# An antibody against the helical face of a DUF86 protein

The surface covered by this antibody was mostly helix. One stretch, near the target's N-terminus, was rich in acidic side chains. Another, near the C-terminus, placed small residues such as glycine and alanine among larger polar ones. The target was a DUF86 domain-containing protein from a Dehalococcoidia bacterium, possibly just one domain of it, and the binder was an Fv with heavy and light chains.

Target sequence: MSIRPDAVQLLDHMAEATELITHWTADRTLEGYLRDIYLRSAVERQFIIIGEAMNLLREVEPSAENRISEYRSIISFRNVLVHEFFQVDDSRVWNTVKEHLPTLHGEVAELIREYER

Starting antibody: VH: DVQLQESGPSLVKPSQTLSLTCSVTGDSGRYSAWSWIRKFPGNRLEYMGYVGIRGIPAYNPSLKSRISITRDTSKNQYYLDLNSVTTEDTATYYCANNNLAYWGQGTLVTVSA VL: DIVLTQSPATLSVTPGNSVSLSCRASQSVSSRLHWYQQKSHESPRLLIKAASTLESGIPSRFSGSGSGTDFTLSINSVETEDFGMYFCQQSYSYPFTFGGGTKLEIK

Predicted structure:
Amino acid sequence: MSIRPDAVQLLDHMAEATELITHWTADRTLEGYLRDIYLRSAVERQFIIIGEAMNLLREVEPSAENRISEYRSIISFRNVLVHEFFQVDDSRVWNTVKEHLPTLHGEVAELIREYER
Amino acid sequence: DVQLQESGPSLVKPSQTLSLTCSVTGDSGRYSAWSWIRKFPGNRLEYMGYVGIRGIPAYNPSLKSRISITRDTSKNQYYLDLNSVTTEDTATYYCANNNLAYWGQGTLVTVSA
Amino acid sequence: DIVLTQSPATLSVTPGNSVSLSCRASQSVSSRLHWYQQKSHESPRLLIKAASTLESGIPSRFSGSGSGTDFTLSINSVETEDFGMYFCQQSYSYPFTFGGGTKLEIK
């Protein structure tokens, strides 16, 4: 597979955002997350970056959509964060981060390996 | 192919820092995330943490501020530092890739006075 | 942390017979449950990924099933090289966690 700079750059941004969220939340609890508006704001910002990068990735490398198992739900969730901010369920954000980010990170890492070959 | 090899001391005294190196050979090692896992006497495995593609780590909360995982991409090496060790840290230490499909041979570290 | 409970702790079997090993998660891990074999003096070896997908190079007598909280590793017609420790591991949530293991030994 040839090098695809646009796709690799988008995947790299997703990897960074995922790693930042995981880093910030690794030793936190749901209760601590709910009480910490700085952490919630930071996590939401990074998740919005993930969703936007994923939208753009669809345009430059459509085949990647099938390689990311939570593709549509991540974009949908990003839309809630951007457009319906007072509808945001903080516990839902926490669960999405803790339960889905490990899979997303692994899928993104594998795609980067394939495209850098 | 990716190959991993742990190196470092086999004996560390209590209260010291345990420092291990994972040397990675193979094409994709520079652009991957790498994990550290340990196996205690009695066959209990513990995921310790990883360092990501962008060099940002995440750690098991059970290790809190005692652990540091870092990388040197120019040497294709990944490092584990575990501070303030006790005899409870005696284990075989492994490095592995992020999906835990490829593991090093492991290195036994004994913490003893 | 997600706790994985493996049973039985030890399973004695005569070669040629079939066995099943159990792993139960304290909460759903979807299908993000993996199985490893570790023989004496060796590193863990991935057998089954994502509950049921056989890793390349692993004999077809190994199979995995389950989703959510209850998972099974099956070995049809156990061979002498199959004896050792078996671990399950979840990749659903950080930190990743392992089960306590099942020792498969000759009867």

Every structure here was predicted, and every change in binding was a computed estimate, never a measurement. Numbering runs sequentially along each chain and follows no antibody scheme. Each candidate was built from and compared with the template, meaning the best design up to that point.

## CDR-H2 and the acidic helix

The first candidate combined heavy p.Arg54Phe with light p.Ser91Gln. Heavy Arg54 had formed salt bridges with target Asp12 and Glu16 and a backbone hydrogen bond to Glu19, while light Ser91 only grazed target Pro102 and Thr103. Predicted affinity fell sharply, and no reliable complex emerged. An aromatic ring may have suited the acidic patch poorly, but the longer glutamine could also have been responsible.

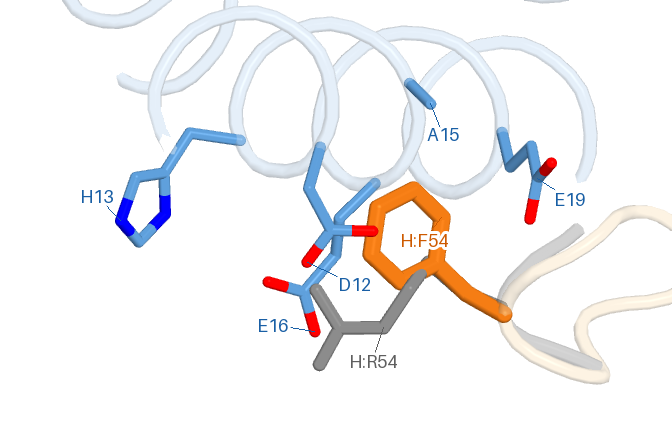
Heavy p.Arg54Phe laid onto the template's pose near target Asp12, Glu16 and Glu19, with the old side chain gray, the new one orange and target residues blue. Each close-up shows one of several predicted models, with close polar atoms joined by dashes; the discussion ignores those that don't recur across predictions.

Heavy p.Ile53His changed a residue that rested against target Ala109 and hydrogen-bonded to Glu19 through its backbone. It underperformed badly in silico, leaving the antibody without a dependable placement. A polar ring was plausibly a poor match for a spot that had held a branched hydrocarbon.

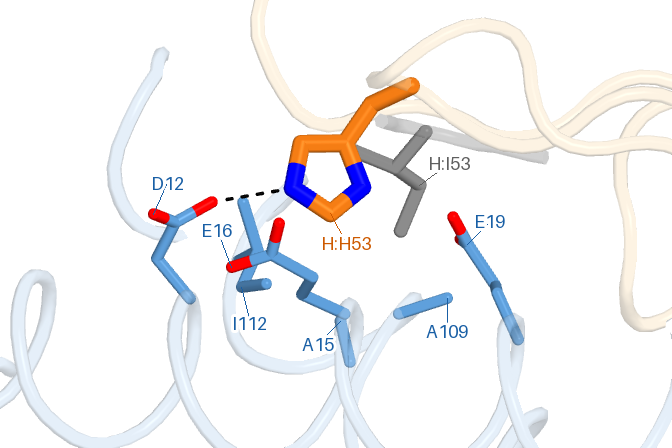
Heavy p.Ile53His with target Ala15, Glu19, Ala109 and Ile112.

Heavy p.Ile53Leu kept that side chain hydrophobic beside target Ala109 and simply moved its branch point. This too was expected to hurt severely, with no trustworthy bound structure. Taken with the histidine, it suggested that isoleucine's shape mattered as well as its greasiness.

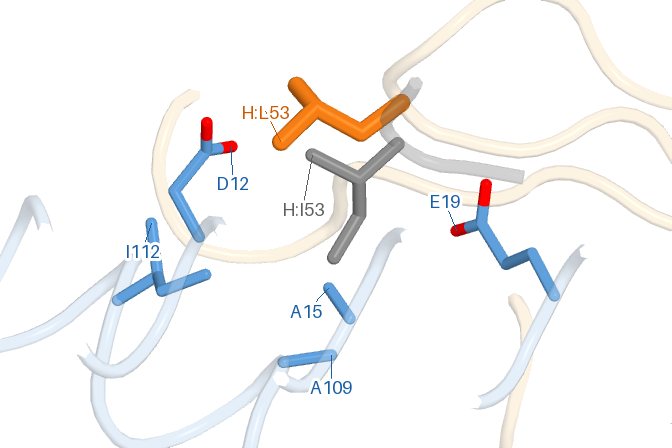
Heavy p.Ile53Leu overlaid on the template's pose, near target Ala15, Ala109 and Ile112.

Next came heavy p.Ser28Asp/p.Ile56His. Ser28 had brushed target Arg113, and Ile56 had lain across target Glu19, Leu20 and His23. Predicted affinity fell. Heavy His56 hydrogen-bonded to target Glu16 and, by its backbone, to Glu19, and it stayed against Glu19 and Leu20 but lost His23. Heavy Asp28 found no lasting partner. Elsewhere, heavy Ser32 and Gly55 gained hydrogen bonds and heavy Ile53 reached target Ala15. These additions may not have repaid the loss of isoleucine's nonpolar cover, though neither replacement was tested alone.

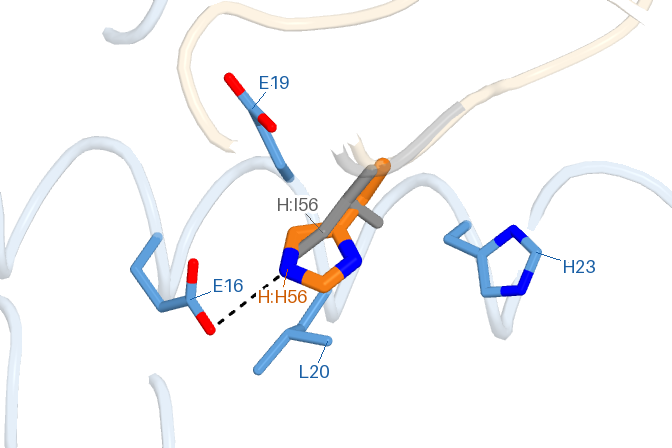
Heavy p.Ile56His with target Glu16, Glu19, Leu20 and His23.

Heavy p.Ile56Ser shrank the side chain covering target Leu20 and His23. It came with light p.Ser93Gly, which removed a serine hydrogen-bonded to the backbone of target Lys98. The pair underperformed by a wide margin in silico, and its binding mode was unresolved. Each replacement took away a contacting group, so either could have contributed.

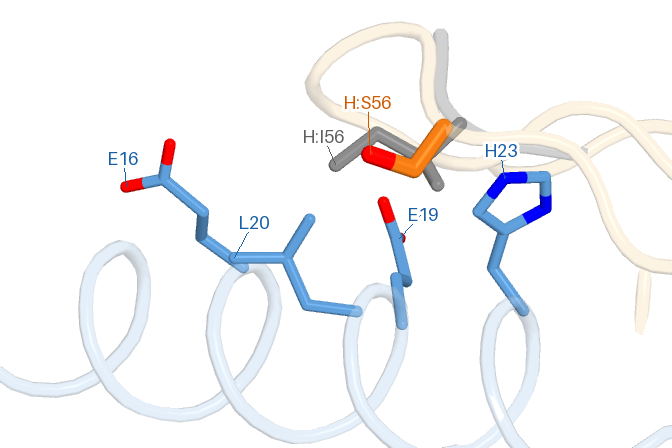
Heavy p.Ile56Ser beside target Glu19, Leu20 and His23.

## CDR-L3 and the heavy-chain rim

Heavy p.Ser28Tyr, at the serine that skimmed target Arg113, was paired with light p.Tyr92Thr. Light Tyr92 had both leaned on target Glu99 and hydrogen-bonded to it. Predicted affinity dropped steeply, and the complex could not be modelled convincingly. Threonine retained a hydroxyl but probably lacked the reach, although the new heavy-chain ring might also have interfered.

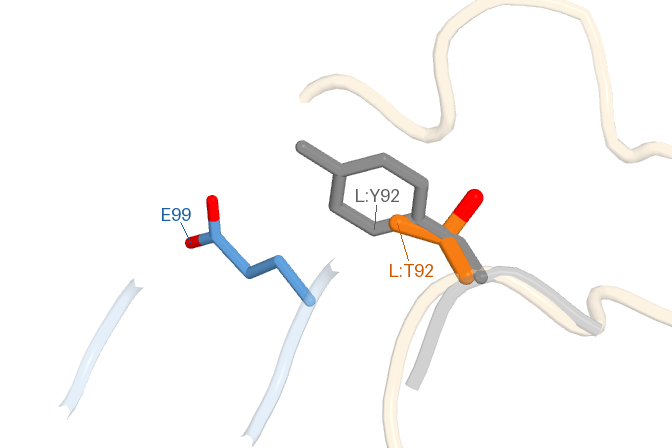
Light p.Tyr92Thr superimposed on the template's pose, next to target Glu99.

Light p.Tyr92Leu tested that contact with target Glu99 on its own. The candidate fared far worse in silico and gave no credible pose. Leucine offered neither a flat ring nor a hydroxyl, so tyrosine's combination of length, surface and hydrogen bonding was likely what this position needed.

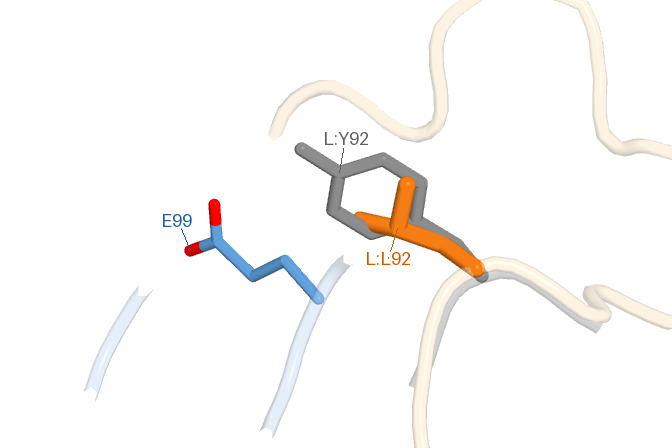
Light p.Tyr92Leu placed on the template's pose, facing target Glu99.

Heavy p.Arg54Glu/p.Ala58Asn reversed the charge facing target Asp12 and Glu16 and enlarged an alanine that only just met target Thr22. These replacements were expected to hurt greatly, and the antibody's position became uncertain. Repulsion among carboxylates was a reasonable explanation, but the asparagine's share could not be separated out.

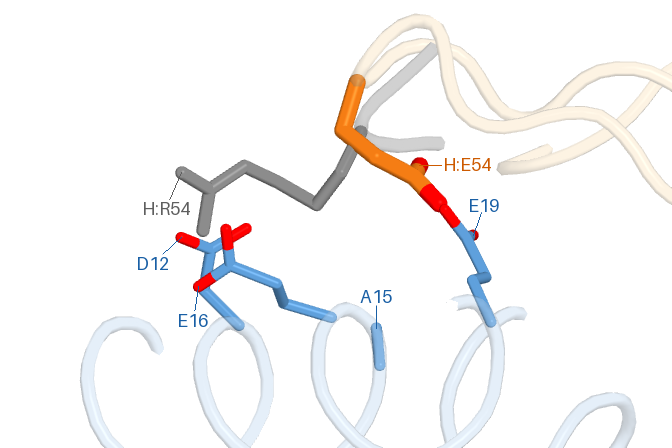
Heavy p.Arg54Glu laid onto the template's pose among target Asp12, Glu16 and Glu19.

Heavy p.Ala58Ser added just a hydroxyl at the faint contact with target Thr22. Predicted affinity nevertheless plunged, with no well-defined complex. So light a contact did not explain so large a change.

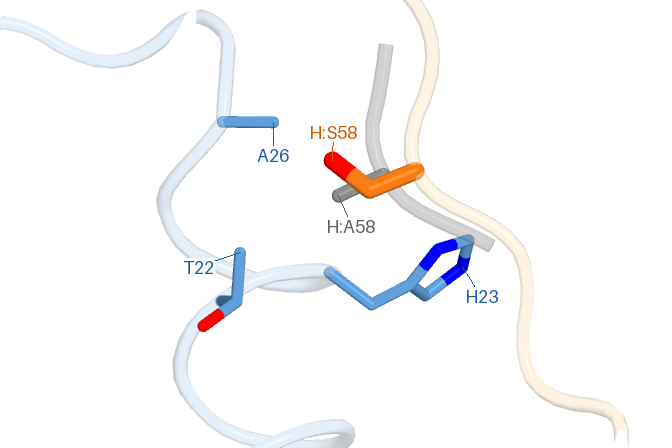
Heavy p.Ala58Ser near target Thr22, His23 and Ala26.

In CDR-H1, heavy p.Ser32Asn altered another serine at the fringe of target Arg113. It also underperformed heavily in silico and could not be placed reliably. Again, the contacts offered no clear cause.

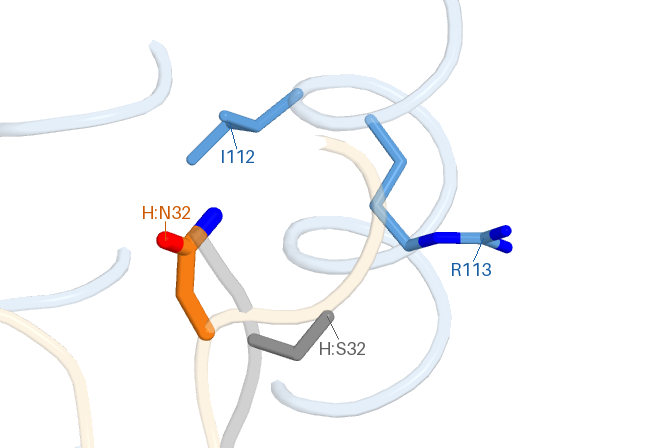
Heavy p.Ser32Asn overlaid on the template's pose, beside target Ile112 and Arg113.

Heavy p.Arg54Ile/p.Ile56Tyr exchanged both the salt-bridging arginine and the isoleucine over target Glu19, Leu20 and His23. The result was a large fall in predicted affinity and no dependable pose. A hydrocarbon among the target's acids or an oversized ring against its helix could each have been unfavorable.

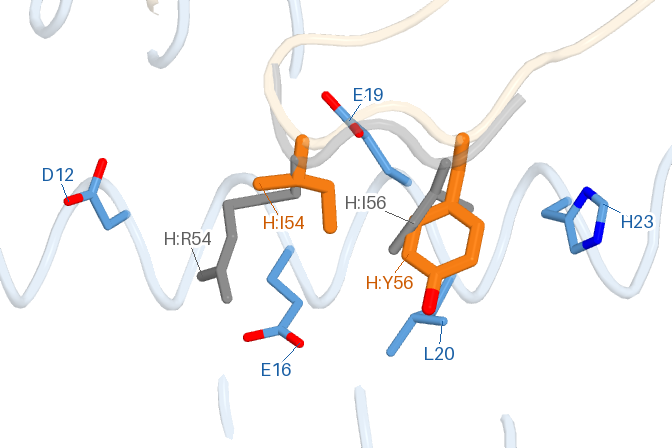
Heavy p.Arg54Ile/p.Ile56Tyr with target Asp12, Glu16, Glu19, Leu20 and His23.

Heavy p.Ser28Gly/p.Ser32Tyr changed both serines bordering target Arg113. Predicted affinity held about level, and the template stayed. Heavy Gly28 remained marginal, while Tyr32 settled against target Arg113 and hydrogen-bonded to it. Heavy Arg54, however, lost its salt bridge to target Asp12. The gain and loss may have cancelled, or neither may have counted for much.

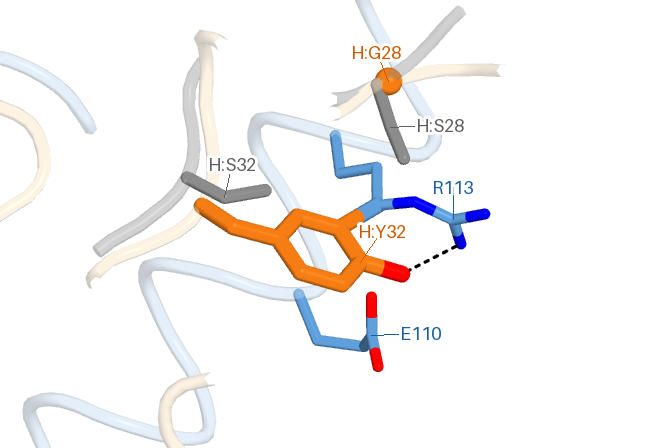
Heavy p.Ser28Gly/p.Ser32Tyr near target Glu110 and Arg113.

## Where the two helices meet

Heavy p.Ile53Leu/p.Ala58Leu put leucines at the positions touching target Ala109 and, lightly, Thr22. The pair was expected to hurt substantially and yielded no convincing complex. Leucine at heavy position 53 had already done that alone, so little could be learned about position 58.

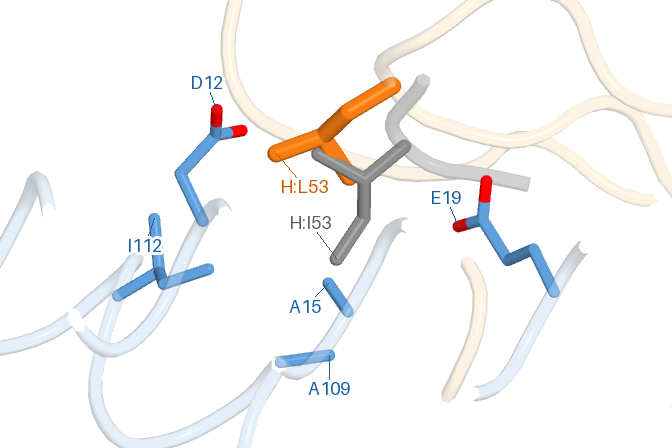
Heavy p.Ile53Leu with target Ala15, Glu19, Ala109 and Ile112.

Heavy p.Tyr50Trp enlarged a ring that had made glancing contact with target Glu19, Thr22 and His105. It performed much like the template in silico and was not kept. The tryptophan pressed more fully against those residues, while light Tyr94 gained target Ala26 and lost Pro102. The extra bulk seemed to redistribute contact without a net benefit.

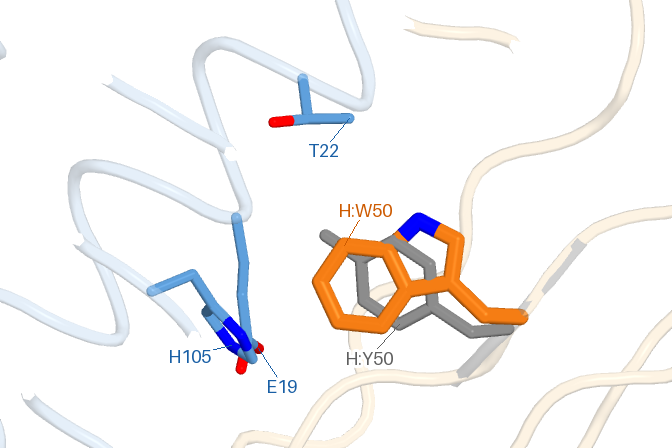
Heavy p.Tyr50Trp among target Glu19, Thr22 and His105.

Heavy p.Ser32Gly/p.Asn98Tyr removed the side chain near target Arg113 and put a ring in CDR-H3, where asparagine had scarcely reached target His105, Gly106 and Ala109. Predicted affinity rose, and this candidate became the template. Heavy Tyr98 lay against target His105 and Gly106, hydrogen-bonding to His105 and to the backbone of Pro102. Heavy Asn99 gained a hydrogen bond to the backbone of target Gly106, and heavy Ile53 extended its contacts to target Ala15 and Ile112. On the light chain, Tyr92 lost its hydrogen bond to target Glu99 and Tyr94 left Pro102.

Glycine leaves open space on a helix surface, and the new ring plausibly filled that space over target Gly106. Heavy Gly32 had no steady contact, but it could have helped through loop shape, so the credit belonged to the pair.

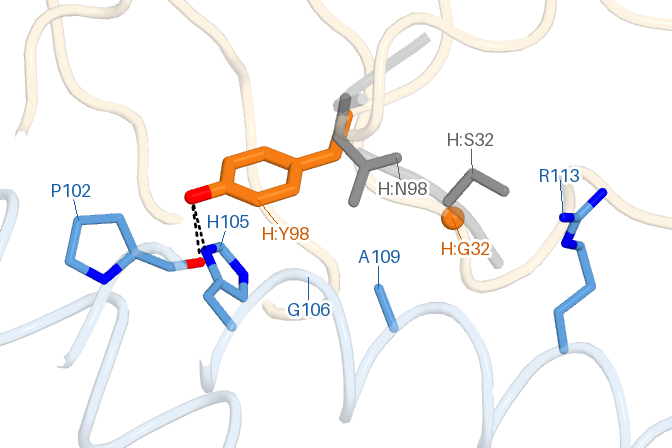
Heavy p.Ser32Gly/p.Asn98Tyr with target Pro102, His105, Gly106, Ala109 and Arg113.

Heavy p.Arg54Ser shortened the arginine that, in the new template, lay along target Asp12, Glu16 and Glu19 and paired with the charges of Asp12 and Glu16. It outperformed that template in silico and was carried forward. The salt bridges disappeared, but the serine still touched target Glu16 and kept the backbone hydrogen bond to Glu19. Light Tyr92 also recovered its hydrogen bond to target Glu99.

Salt bridges can yield little once the costs of shedding water and immobilizing a long side chain are paid. A small, neutral, polar residue may have avoided those costs without being greasy like phenylalanine and isoleucine or repulsive like glutamate. Those earlier replacements had come with other changes and on the starting design, so the comparison was imperfect.

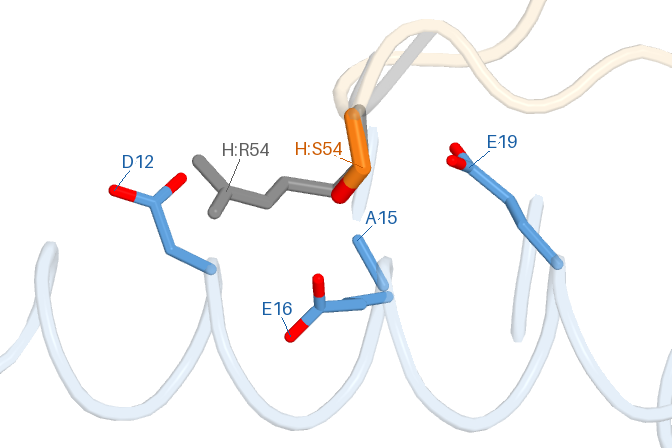
Heavy p.Arg54Ser beside target Asp12, Ala15, Glu16 and Glu19.

Heavy p.Ala33Tyr introduced a ring where alanine had only brushed target His105. Predicted affinity fell a long way. The tyrosine hydrogen-bonded to target Glu19 and fitted against Glu19, His105 and Ala109, but heavy Ile53 lost its contact with Ala109. The ring probably crowded a space that the isoleucine had used better.

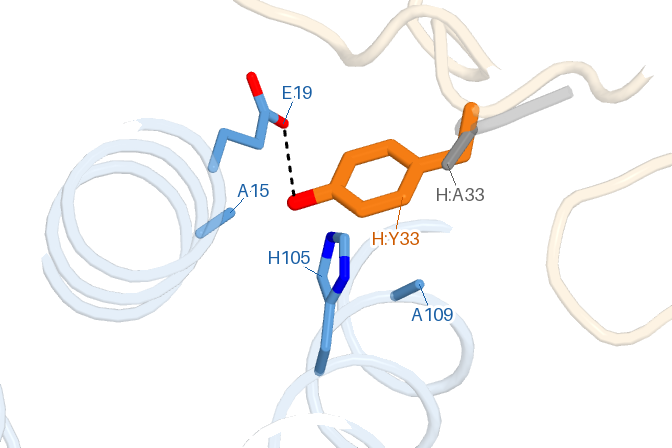
Heavy p.Ala33Tyr among target Ala15, Glu19, His105 and Ala109.

Heavy p.Gly52Lys/p.Pro57Tyr changed a glycine that just reached target Glu19 and a proline that sat against target His23, hydrogen-bonding to it through the backbone. The candidate underperformed drastically in silico, with no reliable bound arrangement. Glycine and proline both shape loops, so either replacement might have distorted CDR-H2.

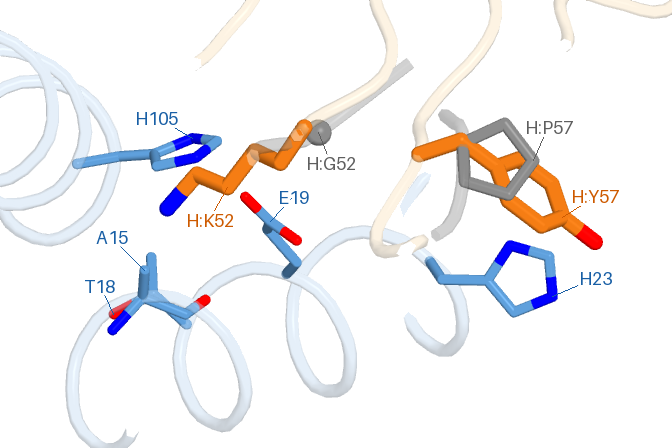
Heavy p.Gly52Lys/p.Pro57Tyr laid onto the template's pose, near target Glu19, His23 and His105.

## The interface as a whole

The best design carried heavy p.Ser32Gly/p.Arg54Ser/p.Asn98Tyr and an unchanged light chain. It far outperformed the starting antibody in silico, with a confidently predicted interface.

Final antibody: VH: DVQLQESGPSLVKPSQTLSLTCSVTGDSGRYGAWSWIRKFPGNRLEYMGYVGISGIPAYNPSLKSRISITRDTSKNQYYLDLNSVTTEDTATYYCANYNLAYWGQGTLVTVSA VL: DIVLTQSPATLSVTPGNSVSLSCRASQSVSSRLHWYQQKSHESPRLLIKAASTLESGIPSRFSGSGSGTDFTLSINSVETEDFGMYFCQQSYSYPFTFGGGTKLEIK

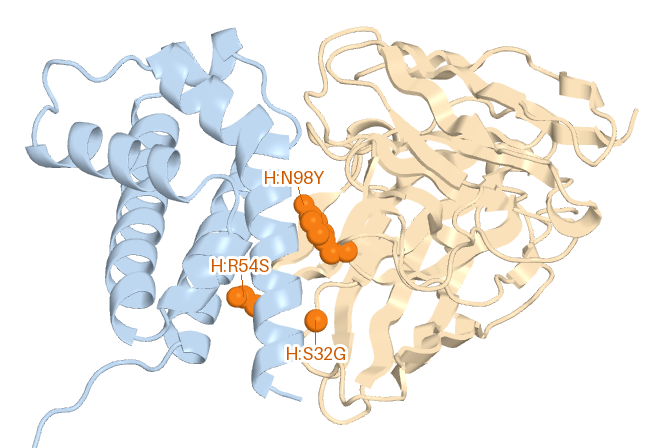
The final complex, with the target pale blue, the antibody pale orange and the side chains that differ from the start as orange spheres.

On the heavy chain, the predictions favored isoleucine at position 53, against target Ala15, Ala109 and Ile112, and at position 56, over Glu19, Leu20 and His23. Between them, a small polar serine at 54 was preferred to arginine, with the backbones of 53 and 54 holding target Glu19. Heavy Pro57 met target His23, and heavy Tyr50 covered Thr22 and His105. Tyrosine at heavy 98, introduced along with glycine at 32, was favored over target His105 and Gly106, where it and heavy Asn99 hydrogen-bonded to the target's backbone.

On the light chain, the predictions favored tyrosine at 92 for target Glu99. Light Ser93 held the backbone of target Lys98, while the rings of light Tyr94 and Phe96 covered target Thr22, Ala26 and Pro102. Salt bridges also linked light Arg32 to target Glu70 and heavy Asp27 to target Arg113, though no candidate tested their worth.

The predictions disfavored swapping heavy Ile53 even for leucine, placing a bulky ring at heavy 33, and trading light Tyr92 for a shorter side chain. Every candidate that changed heavy Gly52, Ile56, Pro57 or Ala58, or put a hydrophobic or acidic residue at heavy 54, also lost predicted affinity, although most carried a second replacement. Overall, the modelled interface rewarded close fit to the two helices more than additional contacts or charge pairs.